# Fitting an antibody to a helical face of 6-carboxy-5,6,7,8-tetrahydropterin synthase

A helical surface that mixes charged and nonpolar side chains poses an awkward problem: a binder has to cover the exposed hydrocarbon without stripping water from charges it cannot pair. This site on bacterial 6-carboxy-5,6,7,8-tetrahydropterin synthase is such a surface, with lysines, an arginine and acidic residues alongside alanine, threonine and aromatic rings, and a proline-containing loop next door.

Target sequence: MNGLNHLRSTVVYKISATVSFAAAHNLRGYEGACEQLHGHNWLVKATLATEKLNTVGIAYDFKKLKQKLNDIIDRFDHQFLNQIPPFDQQLNPTSENLAHYIFTELAKKLPPHIQVFSIEVGESHKYTATYQP

The starting binder is an antibody Fv: VH: DVQLQESGPSLVKPSQTLSLTCSVTGDSISRRVWSWIRKFPGNRLEYMGYVYTEDIIYYNPSLKSRISITRDTSKNQYYLDLNSVTTEDTATYYCANYLGDYWGQGTLVTVSA VL: DIVLTQSPATLSVTPGNSVSLSCRASQSILRDLHWYQQKSHESPRLLIKYANELESGIPSRFRGRGRGTRFRLSINSVETEDFGMYFCQQSFLDPDTFGGGTKLEIK

This is the structural model for those sequences.
């Protein structure tokens, strides 16, 4: 009667929010149009994961998530990314590198029971890069 | 009821490697960014670095590649190695979650001949 | 590195009075400034994150404010348990840095 049933899986809740910023960049050492300075409306989607809900049944407050994302990206808004750390030296401000950076910075800002699941960064809705470890 | 405990030697000779362990209970270390911070005599705090995943590790450039921070999720521990210590590395060493409420009690490490 | 300058170095106060502690950054850090208390023989205790977000379990007499380069921690009606060291930390640019501290002591 208590045979080899699998251990009960804990339910994982995921929530996401999208924020945007406008910034210019170029890709150092790239052959092509992307080496010239150009601007985008960058889209950033963060997905969080947790096994816990609070007493009112929410995983994490969406306002808090958007605030933390904006705290990370506000340094880039209306800027030339190649002049803003960590992109002001050798690291190119690609969608991939932005996703990795934002993932790291968001993970540093979240409470202990909330994990960053993924960060998706796009220069448009059509093309995105995702960092998910 | 997350708890952190530093362990390791309290006395290290110059030029040796300082090795400390942070043991974490009450939560999985895979869920957080974990820091090492030290406090020198005279109340100066220095942020040494953090580990989150094997791909997300940071070391303070002031430590000039002498530092290594690693983790072992199966033991729920993370580690500090600081090579080639001098008397200027004498400090109280803390493990802590990054920007969080959970700190170890701290361990005083004296570097002396 | 971003330098955080805390003032005054020592602040003497009679319990019941209010105080304000200052932290100034060498460049704008937006609101990425955090406050810790450390009493003798204890580990640091996080009071406030991101300039003004009071941590759970911290008395409401603690209040933070500021943005950019100038930040303050206020303690309304100081209690005897509030005496100790106070540090600010910035998380805007790696490496994180700490201020030199303000010692809050009984007058």

Numbering runs sequentially along each chain, and antibody residues are marked heavy or light. All structures and binding effects here are model predictions, so experiments could tell a different story. Each mutant is compared with the working design, the best so far, which is initially the starting Fv.

## Heavy I56L

Heavy I56, in CDR-H2, lies against target H100, F103, T104 and Y131. With leucine in its place, the modelled interaction gets much weaker. The mutant has no reliable pose, so any explanation is an inference. Since size and hydrophobicity hardly change, this largely aromatic patch probably cares where the side chain branches.

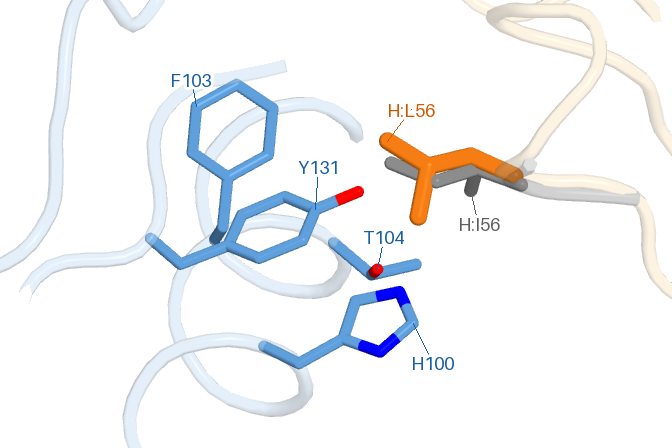
Heavy I56L, with the old side chain in gray, the new one in orange, and target H100, F103, T104 and Y131 in blue. These views use one predicted model apiece and draw its polar contacts as dashes; the text goes by what most predictions agree on, which may be fewer bonds.

## Light D32Y

This swap puts tyrosine at light D32 in CDR-L1, which forms a salt bridge with target K109 but also sits near the like charge of target D71. The mutant scores far below the working design and cannot be placed with confidence. Losing the bridge, fitting in a large ring, or both, likely costs more than relieving the repulsion saves.

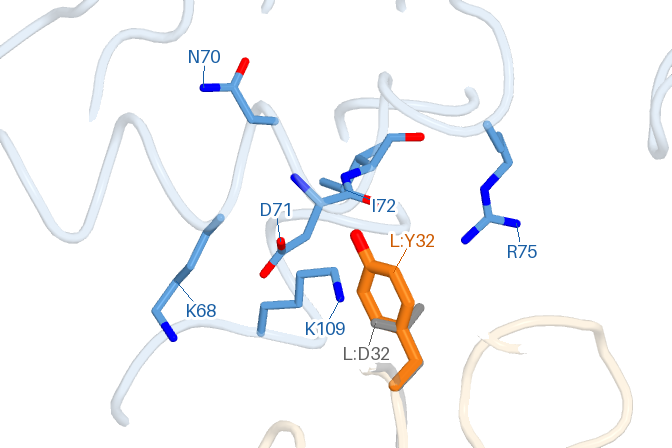
Light D32Y, laid onto the earlier design's pose, with target K68, N70, D71, I72, R75 and K109.

## Heavy S30N

Heavy S30 in CDR-H1, which only grazes target Q115, becomes asparagine. The modelled interaction is essentially unchanged, and serine stays. Asparagine finds no lasting partner, as might be expected for a small polar group at the rim.

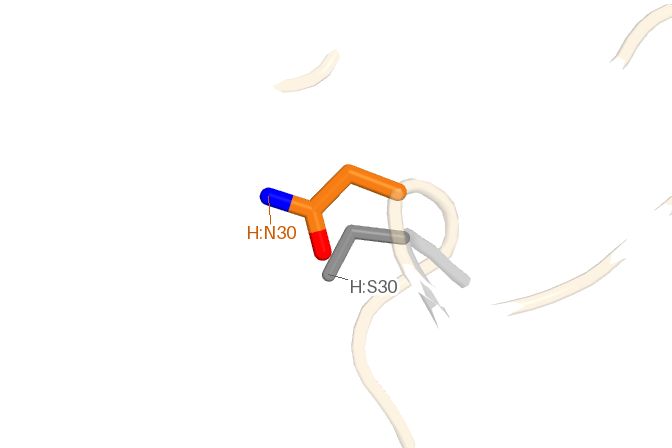
Heavy S30N, with no target residue close enough to draw.

## Heavy D55A

Alanine replaces heavy D55, a CDR-H2 residue that brushes target H100 and Y131. This mutant scores below the working design, and its pose is uncertain. Such faint contacts do not explain the loss; perhaps aspartate helps shape the loop.

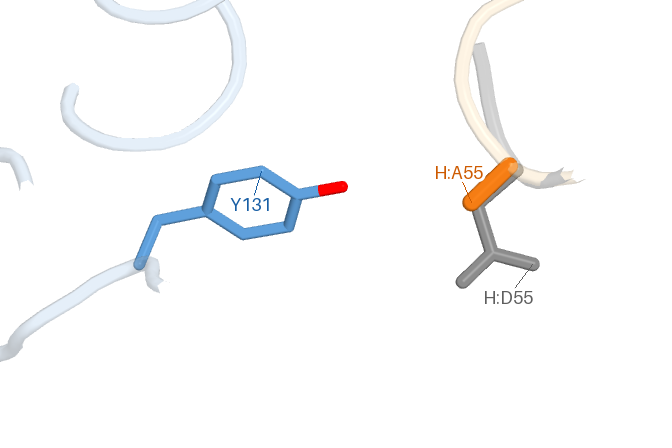
Heavy D55A beside target Y131.

## Heavy Y50L

The ring of heavy Y50 in CDR-H2 rests on target T104 and K108. Swapping it for leucine makes the modelled interaction much weaker, and no dependable pose emerges. Leucine is hydrophobic but lacks tyrosine's reach, flat face and hydroxyl, any of which may matter beside a lysine.

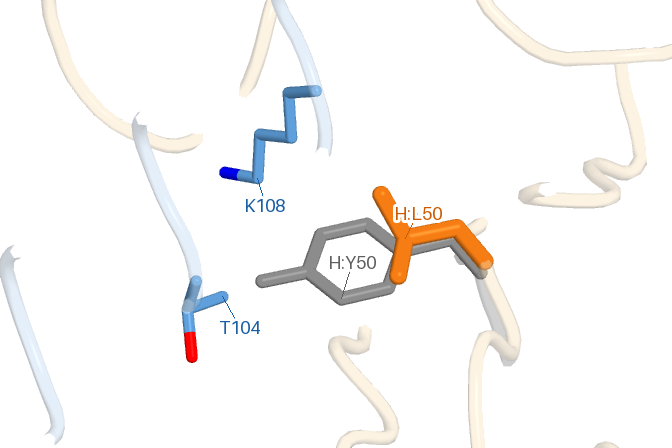
Heavy Y50L with target T104 and K108.

## Light D94S

Light D94 in CDR-L3 pairs with target K108 while lying close to the negative target E105. Here it becomes serine, and the mutant scores far below the working design. Its contacts cannot be assigned reliably, but the likely lesson is that the salt bridge outweighs the nearby repulsion, and a short neutral hydroxyl cannot replace it.

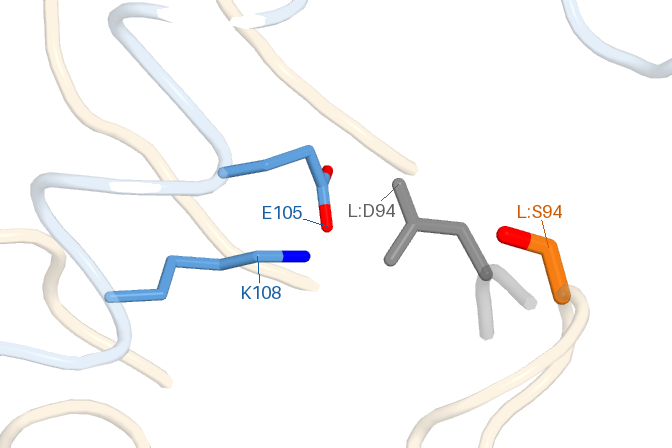
Light D94S with target E105 and K108.

## Heavy Y98D

In CDR-H3, heavy Y98 leans against target K108, and this swap exchanges its ring for aspartate's carboxylate. The modelled interaction weakens sharply, leaving no trustworthy pose. Lysine carries a long hydrocarbon stem beneath its charge, and the ring probably covers that stem in a way a small acid cannot.

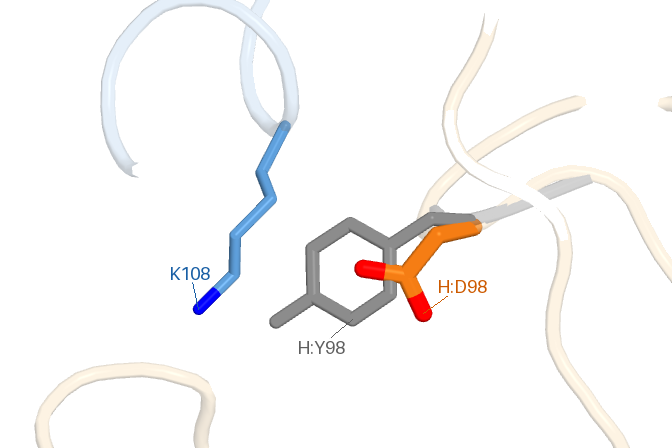
Heavy Y98D, laid onto the earlier design's pose, with target K108.

## Heavy Y98E

Glutamate, one methylene longer than aspartate, now replaces the same ring against target K108. This mutant also scores far below the working design, with its placement unresolved. Extra reach does not rescue the acid, which suggests that the position needs packing surface more than charge. The starting Fv remains the working design.

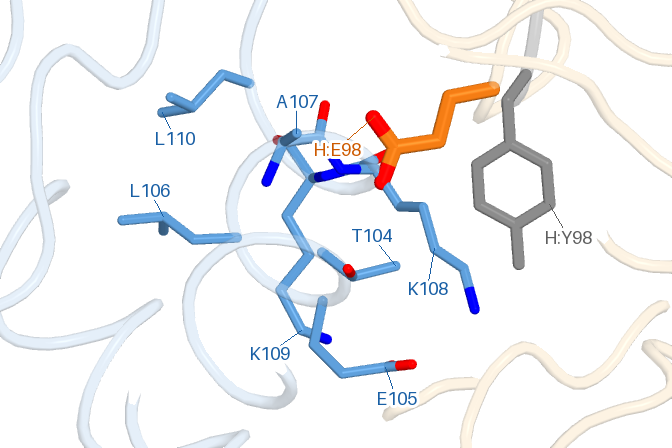
Heavy Y98E, laid onto the earlier design's pose, with target T104 through L110.

## Heavy V33F

Heavy V33 in CDR-H1 touches target A107 and K108. With phenylalanine there, the modelled interaction gets stronger, and the mutant becomes the working design.

The ring keeps valine's partners and also reaches target T104. Meanwhile heavy Y50 gives up its contact with that threonine and gains a hydrogen bond to target K108. Heavy D55 acquires a backbone hydrogen bond with target H100, and light D32 is no longer close to target D71. The larger side chain plausibly fills spare room over the helix and reseats the antibody a little, so the benefit may extend beyond the ring's own packing.

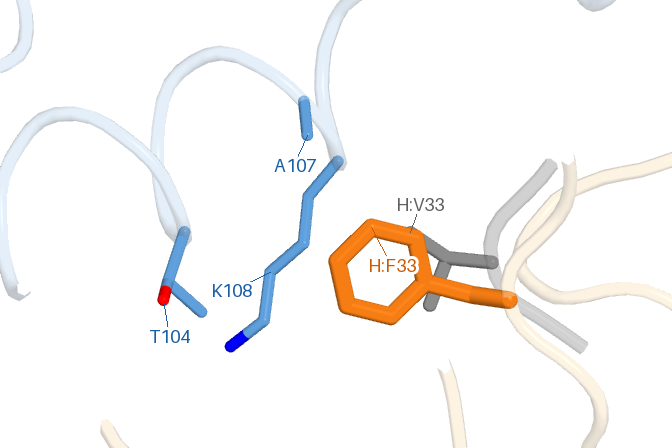
Heavy V33F with target T104, A107 and K108.

## Light N52T

Light N52 in CDR-L2 has no persistent contact with the target and is swapped for threonine. The mutant scores about level with the working design and is not kept. Threonine finds no partner either. Elsewhere, the heavy D55 bond to target H100 and the heavy I56 contact with target Y131 drop out, apparently at little cost.

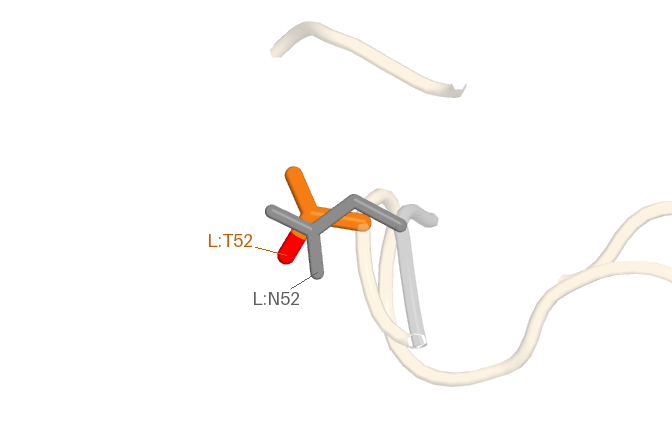
Light N52T, with no target residue near enough to show.

## Heavy L99K

Lysine replaces heavy L99, a CDR-H3 residue with no regular partner on the target. The mutant scores above the working design, so this swap is carried forward alongside heavy V33F.

The lysine donates a hydrogen bond to the backbone of target L110, just past the end of the helix. Carbonyls at helix ends often lack partners, and a long, flexible amine is well suited to reaching one. That probably explains the gain, which comes even though heavy I56 loses target Y131, light Y50 loses target K109, and light R31 loses its salt bridge with target D71.

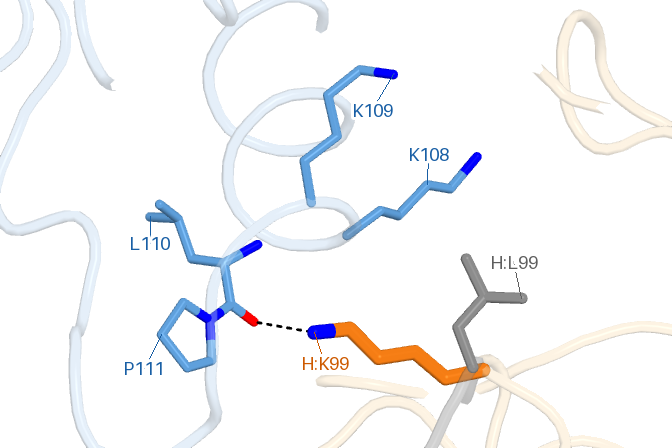
Heavy L99K with target K108, K109, L110 and P111.

## Heavy F33K

Heavy F33, now covering target T104, A107 and K108, is changed to lysine. The modelled interaction gets far weaker and no convincing pose is found, so phenylalanine stays. Valine serves here and phenylalanine does better, which points to a nonpolar niche. Lysine would likely bury a positive charge next to target K108.

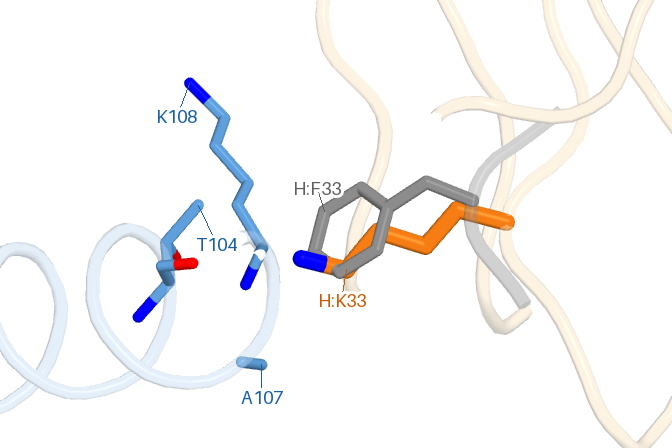
Heavy F33K, laid onto the earlier design's pose, with target T104, A107 and K108.

## Light N52T with heavy K99 present

Light N52, still without a lasting target contact, is again swapped for threonine, this time with heavy K99 in place. The modelled interaction barely moves, and asparagine is retained. Threonine again engages nothing, consistent with a position outside the interface in both backgrounds.

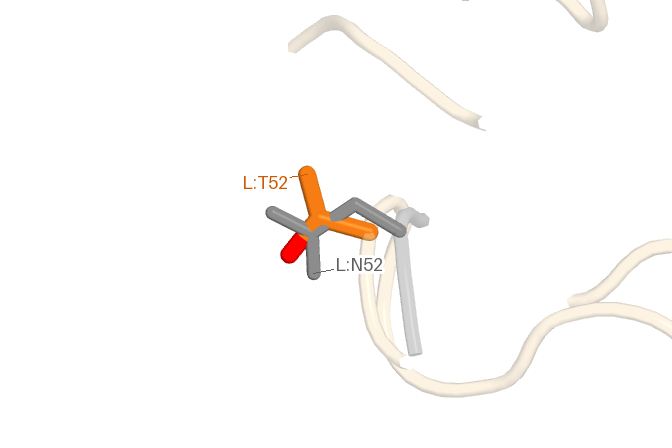
Light N52T, with no target residue within drawing range.

## Heavy I56Y

In the working design, heavy I56 sits against target F103 and T104. The tyrosine mutant scores far below it and yields no reliable pose. A ring might seem a natural partner for an aromatic patch, but with both leucine and tyrosine faring badly, the likelier requirement is isoleucine's compact, beta-branched shape.

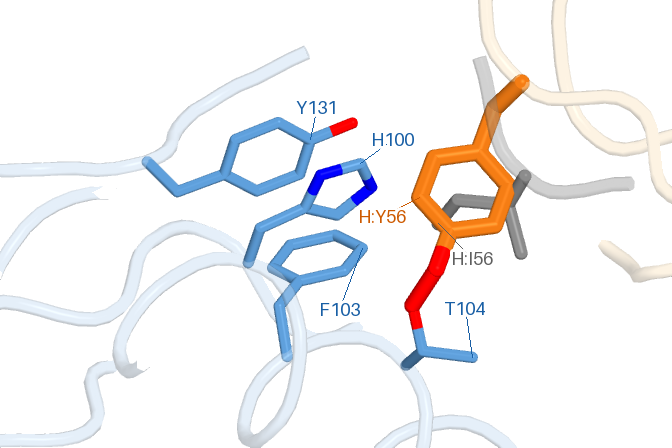
Heavy I56Y with target H100, F103, T104 and Y131.

## Light E55H

Light E55 in CDR-L2 makes no sustained contact with the target, and histidine removes its negative charge. The mutant scores much the same as the working design, which keeps glutamate. Histidine also stays unengaged, so the charge here probably matters little to the interface.

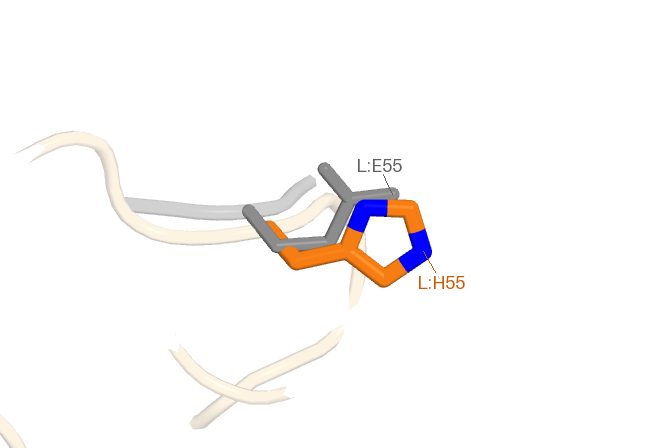
Light E55H, with no target residue close enough to appear.

## Heavy E54A

Heavy E54 in CDR-H2, which has no stable target partner, is trimmed to alanine. The modelled interaction holds roughly steady, and the swap is not adopted. Alanine makes no lasting contact either. Compared with heavy D55A, this suggests that adjacent acids in one loop can have quite different roles.

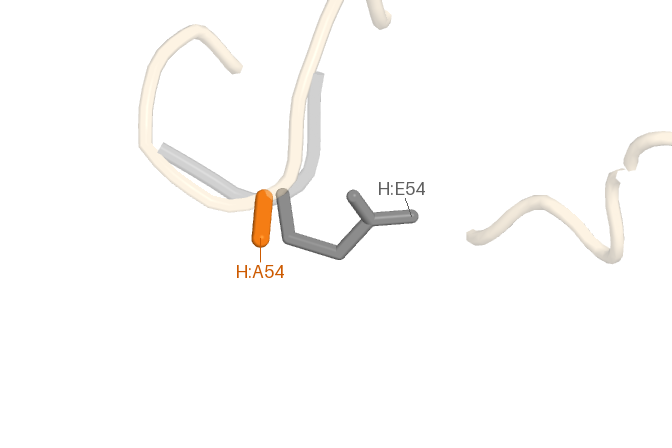
Heavy E54A, with no target residue near enough to draw.

## The final design

The best design overall combines heavy V33F and heavy L99K: VH: DVQLQESGPSLVKPSQTLSLTCSVTGDSISRRFWSWIRKFPGNRLEYMGYVYTEDIIYYNPSLKSRISITRDTSKNQYYLDLNSVTTEDTATYYCANYKGDYWGQGTLVTVSA VL: DIVLTQSPATLSVTPGNSVSLSCRASQSILRDLHWYQQKSHESPRLLIKYANELESGIPSRFRGRGRGTRFRLSINSVETEDFGMYFCQQSFLDPDTFGGGTKLEIK

It scores far above the starting Fv, although its interface is predicted with only moderate confidence.

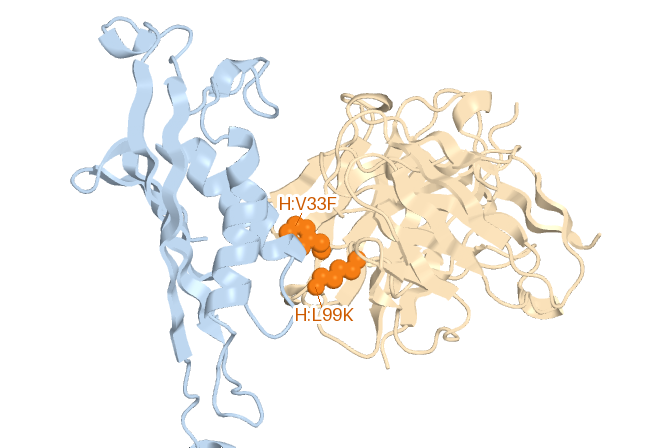
The whole final complex, with the target in pale blue, the binder in pale orange, and the side chains of heavy F33 and heavy K99 as orange spheres.

## What this target wants from a binder

The predictions favor an interface built around target K108, treating it as both hydrocarbon and charge. Heavy F33, Y50 and Y98 surround it with aromatic rings, heavy Y50 adds a hydrogen bond, and light D94 supplies the countercharge. Heavy F33 also covers target T104 and A107, where a large nonpolar side chain is preferred to a small one.

Around this core, they favor isoleucine at heavy 56 against target F103 and T104, an acid at light 32 for target K109, aspartate at heavy 55 near target H100, and a long hydrogen-bond donor at heavy 99 for the backbone of target L110. Heavy R32, heavy Y52 and light F92 touch target P112, A107 and R75 respectively, but no mutant tests their preferences.

The predictions argue against replacing the core rings with charged or smaller side chains, reshaping heavy I56, or sacrificing a salt bridge to escape a neighbouring like charge. The swaps tried at heavy 30, heavy 54, light 52 and light 55 make little difference. The predicted gains come from covering the helix more fully and reaching the backbone at its end, while keeping both target lysines paired with acids.